Client: What is the starting design, and how does it sit?

Consultant: It is a nanobody against a DUF1893 domain-containing protein from Thermoplasmata.

Target: MFEGYRYMVVEEIIDELEQVKQYLDRHEVSIVAMKNGQIIGSENGKGLSSFLKLIDEHKGDLLDCIIGVRILGKAFGFLCRYVNAKAVYATKGTKKAISTLIVGGIQSQVSDIVEPVYVSTHDEICPYERLMDKINDPVEAYNMLCESFISAE

Starting binder: QVQLQESGGGLVQPGGSLRLSCAASGRIFSNALSSWFRQAPGKEREFVAVASWSGGSTFYADSVQGRFTVSRDDAKNTVYLQMNSLKPEDTAVYYCAIINILGGGLYLQYWGQGTQVTVSS

Modelled complex:
């Protein structure tokens, strides 16, 4: 048995993703984090501000969590990489977001693939999705988003 | 469960060529993607190339377009990355990945351990 990368039993991730999906189906939340089979946090606000709030409330406790979200854009993908999530379930997501997760080694399940314009028109994060096309570093993405949302508060 | 083994890295002069191999074992679905990534010291891992497992469709990062080519040998269950006209900025650890795509939009990824490519001036 090799231990070079974080070794994962892929079949166990399938069950955890299903649990997160069912939680999203049953609750009025926009984002949820699950760790070791238990929900450790959720937010019901819109857009990236909900994820930033979750990160602030949990600091490093999101390491290796399963994230569930309704709409997955590239910015959400970067934040998942920033916290080192293990896997992500999304109801809708873009191919660019999935690619961003793959680069970070984050397993994913996206029920419905949508075009980037869908994310831009259905989320308060429209300007940030276009800016994410210029970014390759999740720490840079996190810092830029924090500045934007902290300034607007 | 899929296991991947990269090989073919090494030291090469600028303008030289290398061919990387990624031998795969385990269940690989016909709609899977095979992909190459690289990570230079102090930088984030970046996409290099992707091809459908069944063949036919390929896509390359702008930085390697026209210089790198992905191919596959079905008999050996192996994916190759042919790297031509190598530059010092191509120096990195190169990783092979297979992404099995299952029902319900599930993307399951398996990664190799990487192989070092060094382009010295």
């Amino acid at each position: 048995m090799f231990e070079g990368y974080r070794y994962m039993v892929v079949e166990e991730i399938i069950d955890e993703l299903e649990q997160v999906k069912q939680y999203l189906d049953r609750h009025e939340v926009s984002i949820v984090a699950m760790k070791n089979g238990q929900i450790i946090g959720s937010e019901n606000g819109k857009g990236l501000s909900s994820f930033l709030k979750l990160i602030d409330e949990h600091k490093g406790d999101l390491l290796d969590c399963i994230i569930g979200v309704r709409i997955l854009g590239k910015a959400f993908g970067f934040l998942c990489r920033y916290v080192n999530a293990k896997a992500v379930y999304a109801t809708k997501g873009t191919k660019k977001a999935i690619s961003t997760l793959i680069v970070g080694g984050i397993q994913s399940q996206v029920s419905d693939i949508v075009e980037p314009v869908y994310v831009s028109t259905h989320d308060e994060i429209c300007p940030y999705e276009r800016l994410m096309d210029k970014i390759n570093d999740p720490v840079e993405a996190y810092n830029m988003l924090c500045e934007s949302f902290i300034s607007a508060e | 469960q899929v296991q991947l083994q990269e090989s073919g890295g090494g030291l090469v002069q600028p303008g030289g060529s290398l061919r990387l191999s990624c031998a795969a074992s385990g269940r690989i679905f016909s709609n899977a993607l095979s992909s190459w990534f690289r990570q230079a010291p102090g930088k984030e891992r970046e996409f290099v190339a992707v091809a459908s497992w069944s063949g036919g469709s390929t896509f390359y990062a702008d930085s390697v377009q026209g210089r790198f080519t992905v191919s596959r040998d079905d008999a050996k269950n192996t994916v190759y990355l042919q790297m031509n006209s190598l530059k010092p900025e191509d120096t990195a650890v190169y990783y092979c990945a297979i992404i099995n795509i299952l029902g319900g939009g599930l993307y399951l990824q398996y990664w190799g351990q990487g192989t070092q490519v060094t382009v010295s001036s």

Numbering is sequential along each chain. Every structure here, and every gain, loss or tie, is a computed estimate rather than a measurement.

The binder's CDR3 lies along a target strand, with Gly105, Tyr107 and Gln109 hydrogen-bonding through their backbones to target Val110, Ser108 and Gln107. Binder Leu106, Leu108 and Tyr110 cover target Ile14 and Val10 on one helix, while Tyr107 and Gln109 meet target Ile98 and Ile102 on another. Framework Glu44 forms a salt bridge with target Arg81 but lies near target Asp137. This design is our first reference.

Client: What does G104H+L106I do?

Consultant: It ranks better and becomes the reference. His104 keeps the backbone hydrogen bond to target Gln109, and Ile106 touches target Ile14 and Gln109 as leucine does, so the contacts leave the gain unexplained.

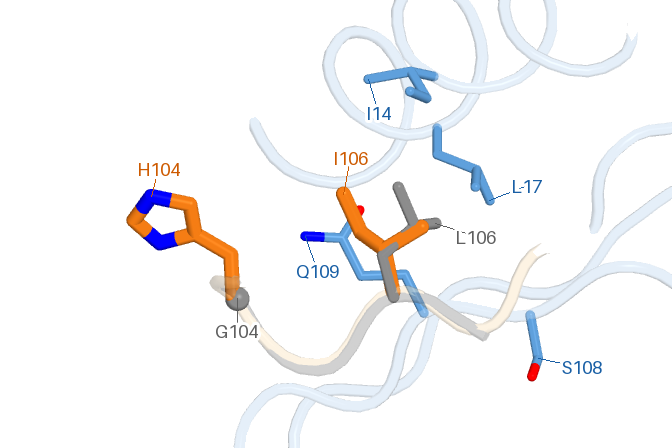
L106I and G104H near target Ile14 and Gln109, with old side chains gray, new ones orange and target residues blue. In every panel, a dashed line is a polar contact in that particular model; the discussion ignores those that don't recur across predictions.

Client: And S52F+Q109F?

Consultant: The score is about level, so the reference stays. Phe109 trades a hydrogen bond to the target Ile106 backbone for packing there, while CDR2 position 52 still has no steady partner. The pose shifts, adding framework contacts but losing the Glu44 pairings and the His104 bond. These changes may cancel.

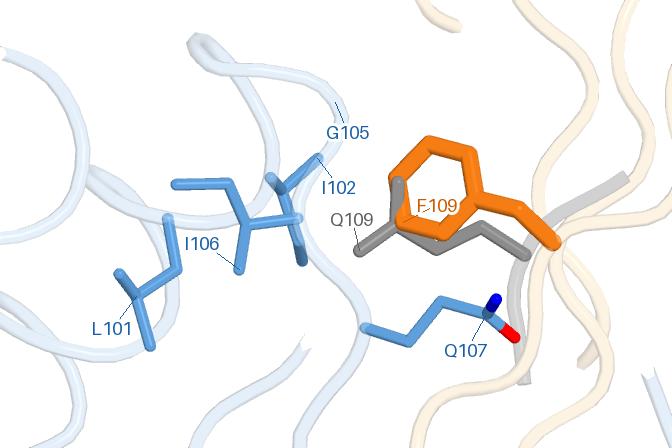
Q109F beside target Ile102, Gly105, Ile106 and Gln107.

Client: What about Y107K+L108F?

Consultant: It ranks far worse, with no reliable pose. Lysine may cover target Ile98 poorly compared with tyrosine, and phenylalanine may crowd target Val10 and Ile14.

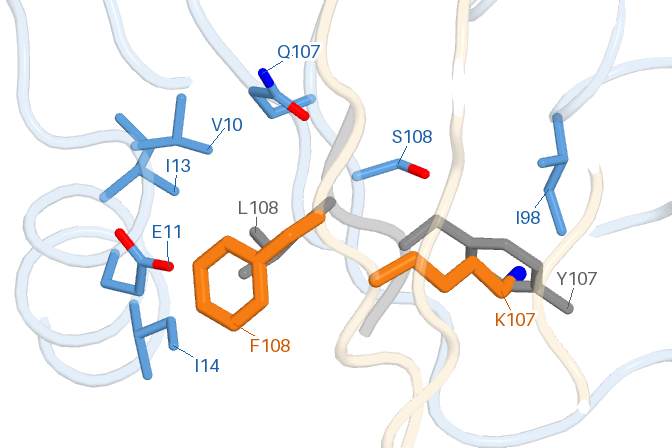
Y107K and L108F overlaid on the reference pose, near target Val10, Ile14 and Ile98.

Client: How does G105P+L108I fare?

Consultant: The predicted effect is strongly negative, and the binder's placement is uncertain. Proline lacks a backbone NH, which could disrupt pairing with target Val110; isoleucine also reshapes the side chain facing target Val10 and Ile14.

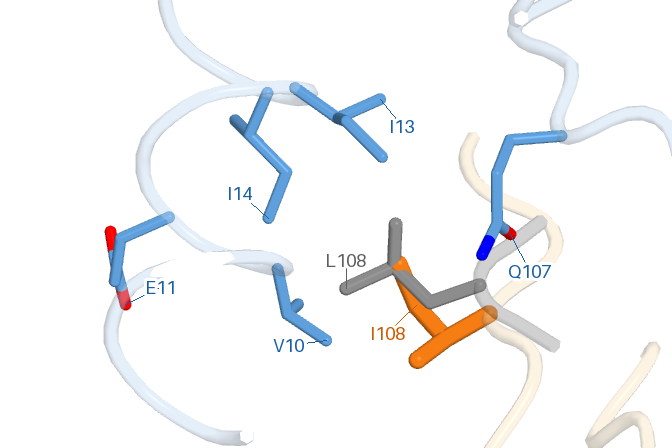
L108I near target Val10, Ile13 and Ile14.

Client: And L108W+Q109T?

Consultant: It is far inferior by the score. Trp108 reaches additional target residues, Ile13 and Gln107, but Thr109 keeps only its backbone bond, and binder Tyr110 loses target Val10 and Glu11. Extra bulk at 108 apparently cannot offset those losses, and may contribute to them.

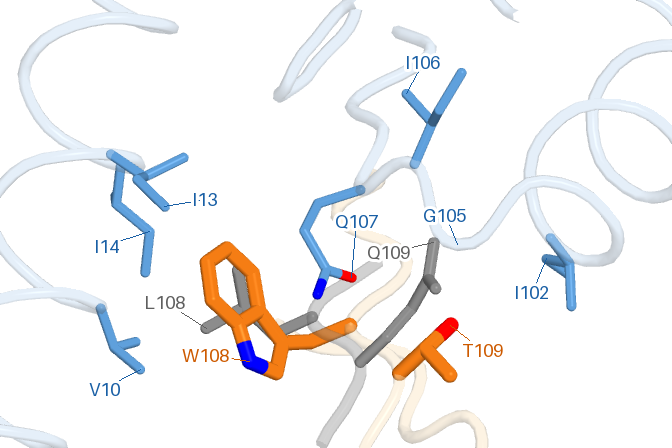
L108W and Q109T between target Ile14, Ile102 and Gln107.

Client: What happens with I101E+I106R+Q109F?

Consultant: The predicted effect is positive, and this becomes the reference. Arg106 still lies against target Ile14 and adds a hydrogen bond to target Gln109. Phe109 covers target Ile102, Gly105, Ile106 and Gln107, while position 101 has no steady contact before or after. Framework Phe37 and Phe47 gain packing as the Glu44 pairings and His104 bond disappear. Q109F also appears in the earlier tie, so its partners here may matter.

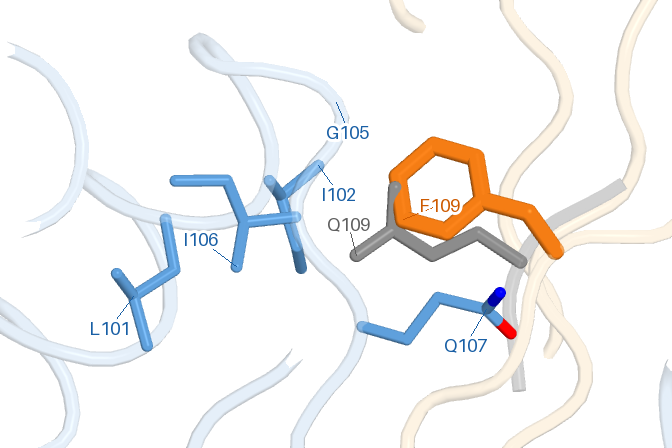
Q109F against target Ile102, Gly105, Ile106 and Gln107.

Client: And G105I+Y110F?

Consultant: That ranks worse. Ile105 preserves the backbone bond to target Val110 and Phe110 still touches target Val10, but binder Leu108 loses Val10, suggesting a disturbed loop fit.

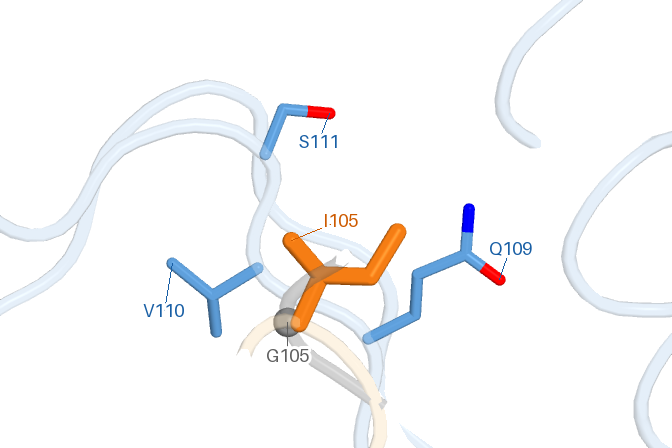
G105I beside target Gln109, Val110 and Ser111.

Client: What about G105S+F109G?

Consultant: It is much inferior by the score, with no dependable pose. Glycine removes the ring covering target Ile102 and may loosen the loop, while serine could hinder the pairing with target Val110.

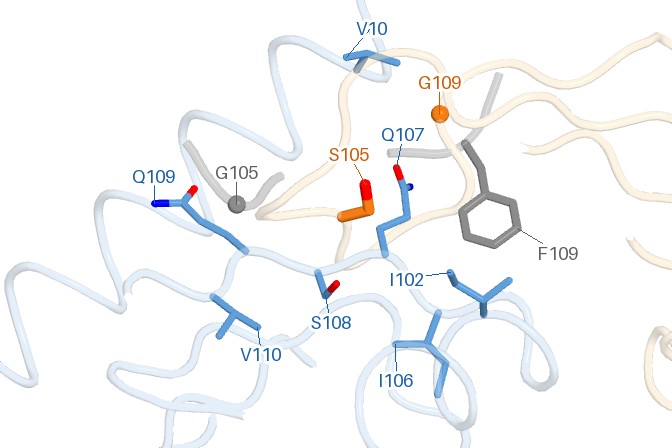
F109G and G105S overlaid on the reference pose, near target Ile102, Gln107 and Val110.

Client: How does R106T+F109V compare?

Consultant: It ranks far worse. Thr106 only grazes the target strand, losing target Ile14 and the bond to target Gln109. Val109 keeps its backbone bond but packs only against target Gly105. Both side chains seem too short.

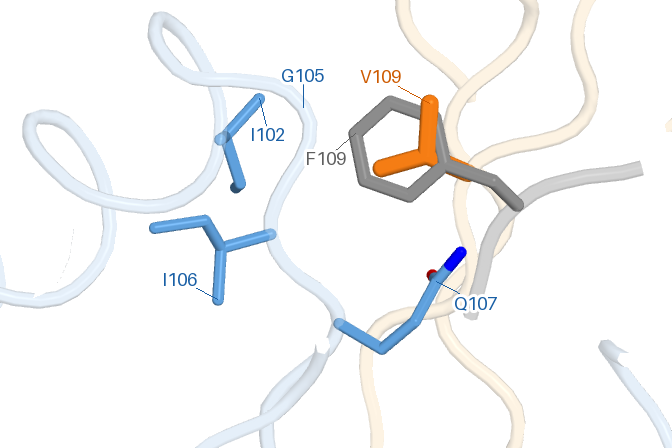
F109V near target Ile102, Gly105 and Gln107.

Client: And R106E+F109Q?

Consultant: The predicted effect is heavily negative, and no clear pose emerges. The aromatic packing at 109 is removed, and glutamate at 106 might be repelled by target Glu18, one helical turn from Ile14.

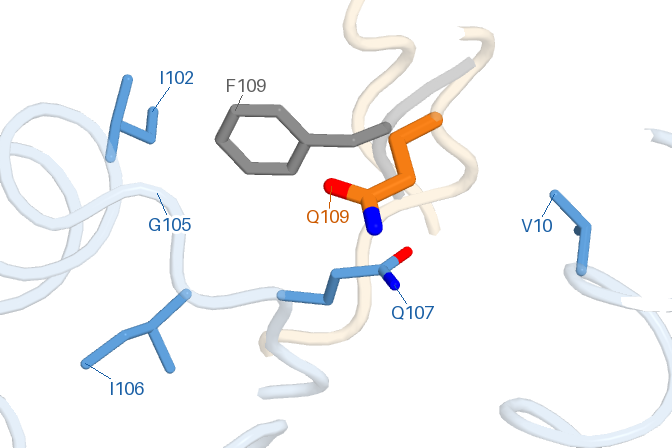
F109Q overlaid on the reference pose, near target Ile102 and Gln107.

Client: What does G105D+F109N+Y110R give?

Consultant: A far worse rank, without a trustworthy pose. Polar groups replace the rings on target Ile102 and Val10, and a charge enters beside target Val110. Any of these could be responsible.

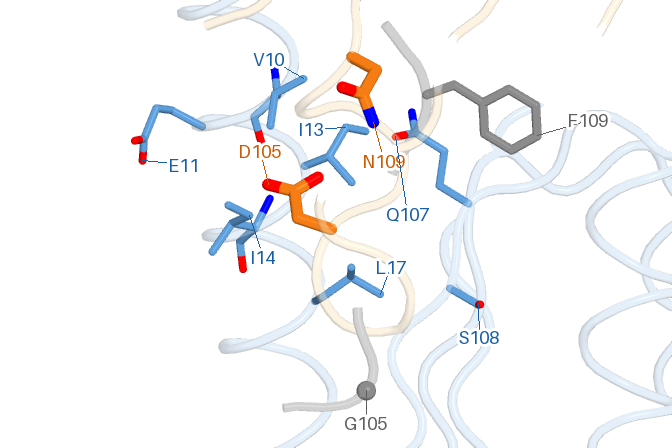
F109N and G105D overlaid on the reference pose, with target Val10, Ile14 and Gln107.

Client: And G105Y+Y107R?

Consultant: By the score it is far inferior, and its position is unresolved. Both mutations affect residues that pair with the target strand. Tyrosine may be too bulky at 105, and arginine puts a charge near hydrophobic target Ile98.

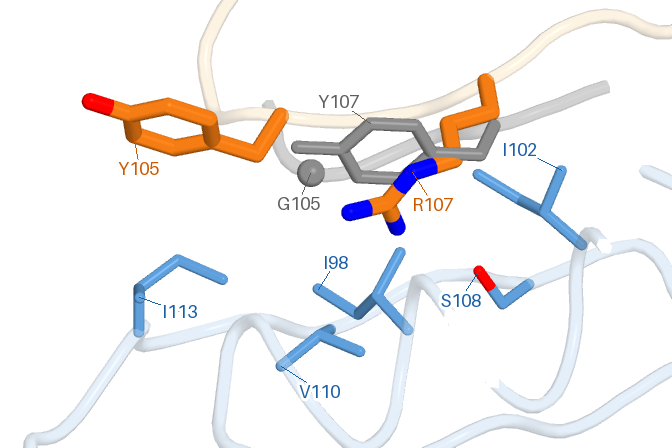
Y107R and G105Y overlaid on the reference pose, near target Ile98, Ser108 and Val110.

Client: What about H104D+F109Q?

Consultant: It ranks much worse. Asp104 loses histidine's faint contact with the target strand. Gln109 hydrogen-bonds to the target Ile102 backbone but lacks the ring's packing, plausibly a poor exchange. Binder Arg45 also approaches the like-charged target Arg6.

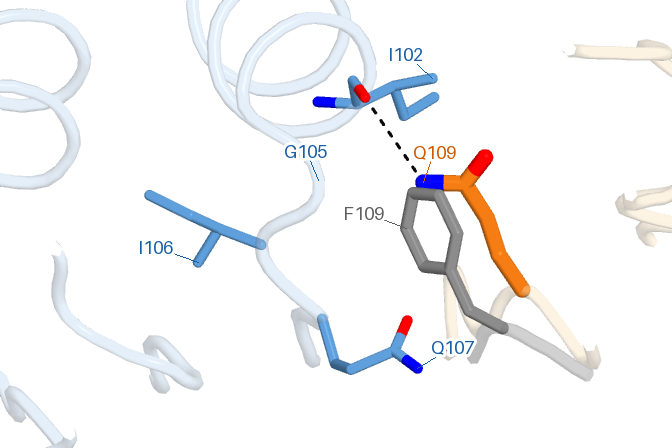
F109Q beside target Ile102, Gly105, Ile106 and Gln107.

Client: And H104G+R106L+F109Q?

Consultant: The predicted effect is strongly negative. This restores the starting sequence except for Glu101. Gly104 regains its backbone bond, but Leu106 lacks arginine's bond to target Gln109, and binder Gln109 no longer packs against target Ile102 or Ile106. Glu101 alone evidently cannot sustain the gains.

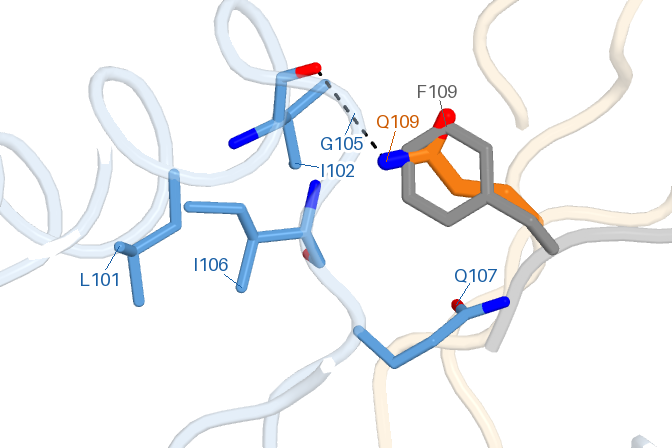
F109Q near target Leu101, Ile102, Gly105 and Gln107.

Client: How about G105Y+R106D+Y107L?

Consultant: It ranks far worse, and the pose is undetermined. Three consecutive residues along the target strand change together. Crowding at 105, an acid near target Ile14 and Glu18, or reduced cover of target Ile98 could each contribute.

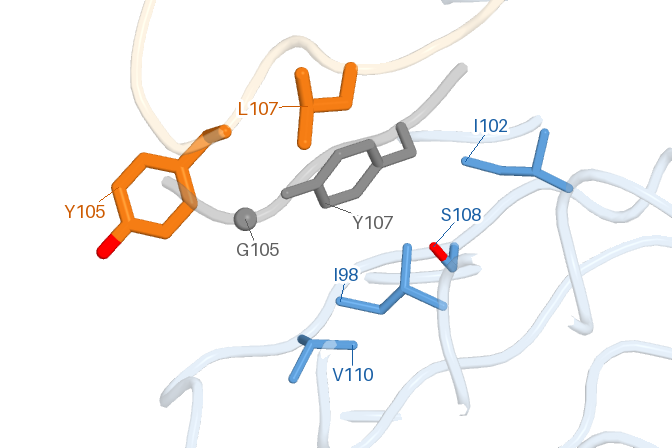
G105Y and Y107L overlaid on the reference pose, near target Ile98, Ser108 and Val110.

Client: And I99L+L108I+Y110W?

Consultant: It is greatly inferior by the score, with no credible pose. Binder Ile99 only brushes target Ile102, whereas Leu108 and Tyr110 both rest on target Val10. All three stay hydrophobic, so shape may be the issue.

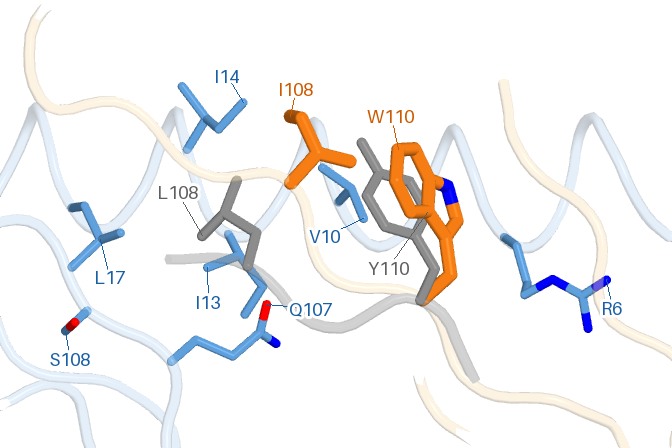
L108I and Y110W overlaid on the reference pose, near target Arg6, Val10 and Ile14.

Client: What does L33S+S52F do?

Consultant: It ranks better and is the new reference. Phe52 packs against target Ser99 and Ile102, where serine has no steady contact. Binder Trp53, Phe59 and Ile99 gain target Lys95, Asn136 and Ile102 respectively, though Phe37 loses target Val103. CDR1 position 33 skims target Ile102 either way. Since Phe52 finds no partner in the earlier tie, the smaller Ser33 may make room, or the intervening CDR3 mutations may help.

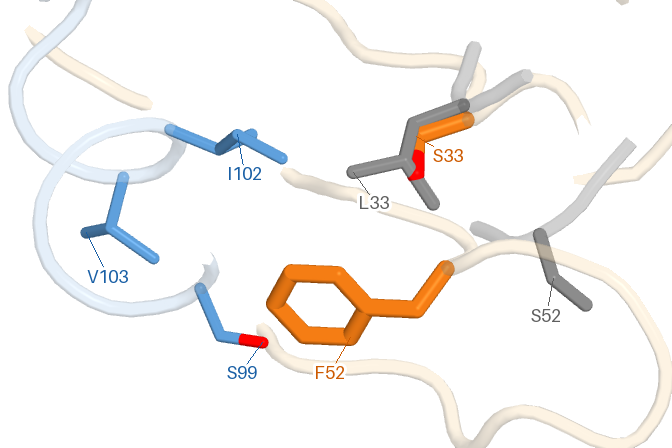
S52F and L33S near target Ser99, Ile102 and Val103, with the old binder overlaid on the new pose.

Client: And F52G+Y110H?

Consultant: The predicted effect is sharply negative. Gly52 loses target Ser99 and Ile102, His110 loses target Val10, and binder Phe59 leaves target Asn136. New contacts from framework Phe37 and Arg45 apparently cannot make up for losses on both helices.

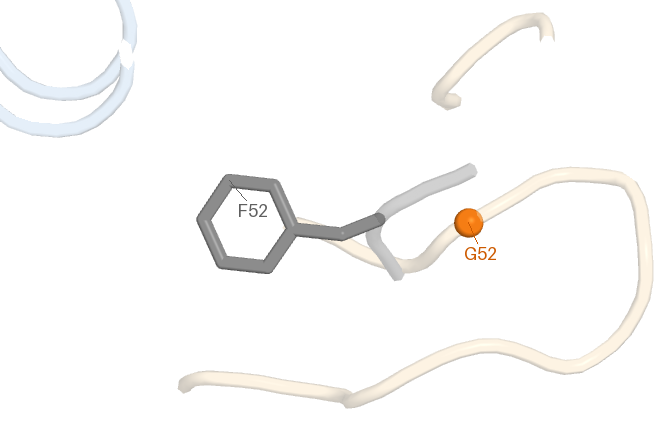
F52G with the old binder overlaid on the new pose, and no target residue close enough to draw.

Client: Which design is best overall?

Consultant: The one carrying L33S+S52F+I101E+G104H+L106R+Q109F. It ranks far better than the start, and its predicted interface is confident.

Final binder: QVQLQESGGGLVQPGGSLRLSCAASGRIFSNASSSWFRQAPGKEREFVAVAFWSGGSTFYADSVQGRFTVSRDDAKNTVYLQMNSLKPEDTAVYYCAIINELGHGRYLFYWGQGTQVTVSS

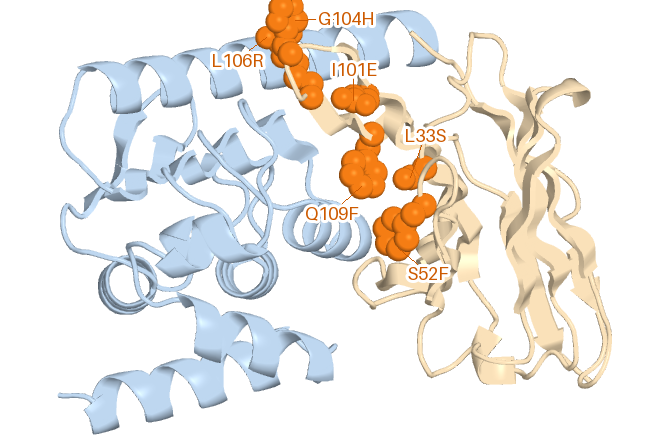
The final complex, with the target pale blue, the binder pale orange and mutated side chains as orange spheres.

Client: So what does this target want from a binder?

Consultant: The predictions favor a CDR3 whose backbone at 105, 107 and 109 pairs with the target strand, with side chains covering the flanking helices. They favor glycine at 105, tyrosine at 107 on target Ile98, leucine at 108 on target Ile14, and tyrosine at 110 on target Val10. Arginine suits 106: its long chain lies against target Ile14, it hydrogen-bonds to target Gln109, and in the final model it forms a salt bridge with target Glu18. Target Ile102 appears to suit aromatic partners, namely Phe109, Phe52 and Trp53, with Ser33 nearby.

The predictions disfavor designs that replace Gly105, put short or acidic residues at 106, put a charge at 107, reshape Leu108, or exchange the rings at 52, 109 and 110 for small or polar residues. Because mutations come in groups, these preferences are inferences about combinations, and whether any design really binds remains unknown.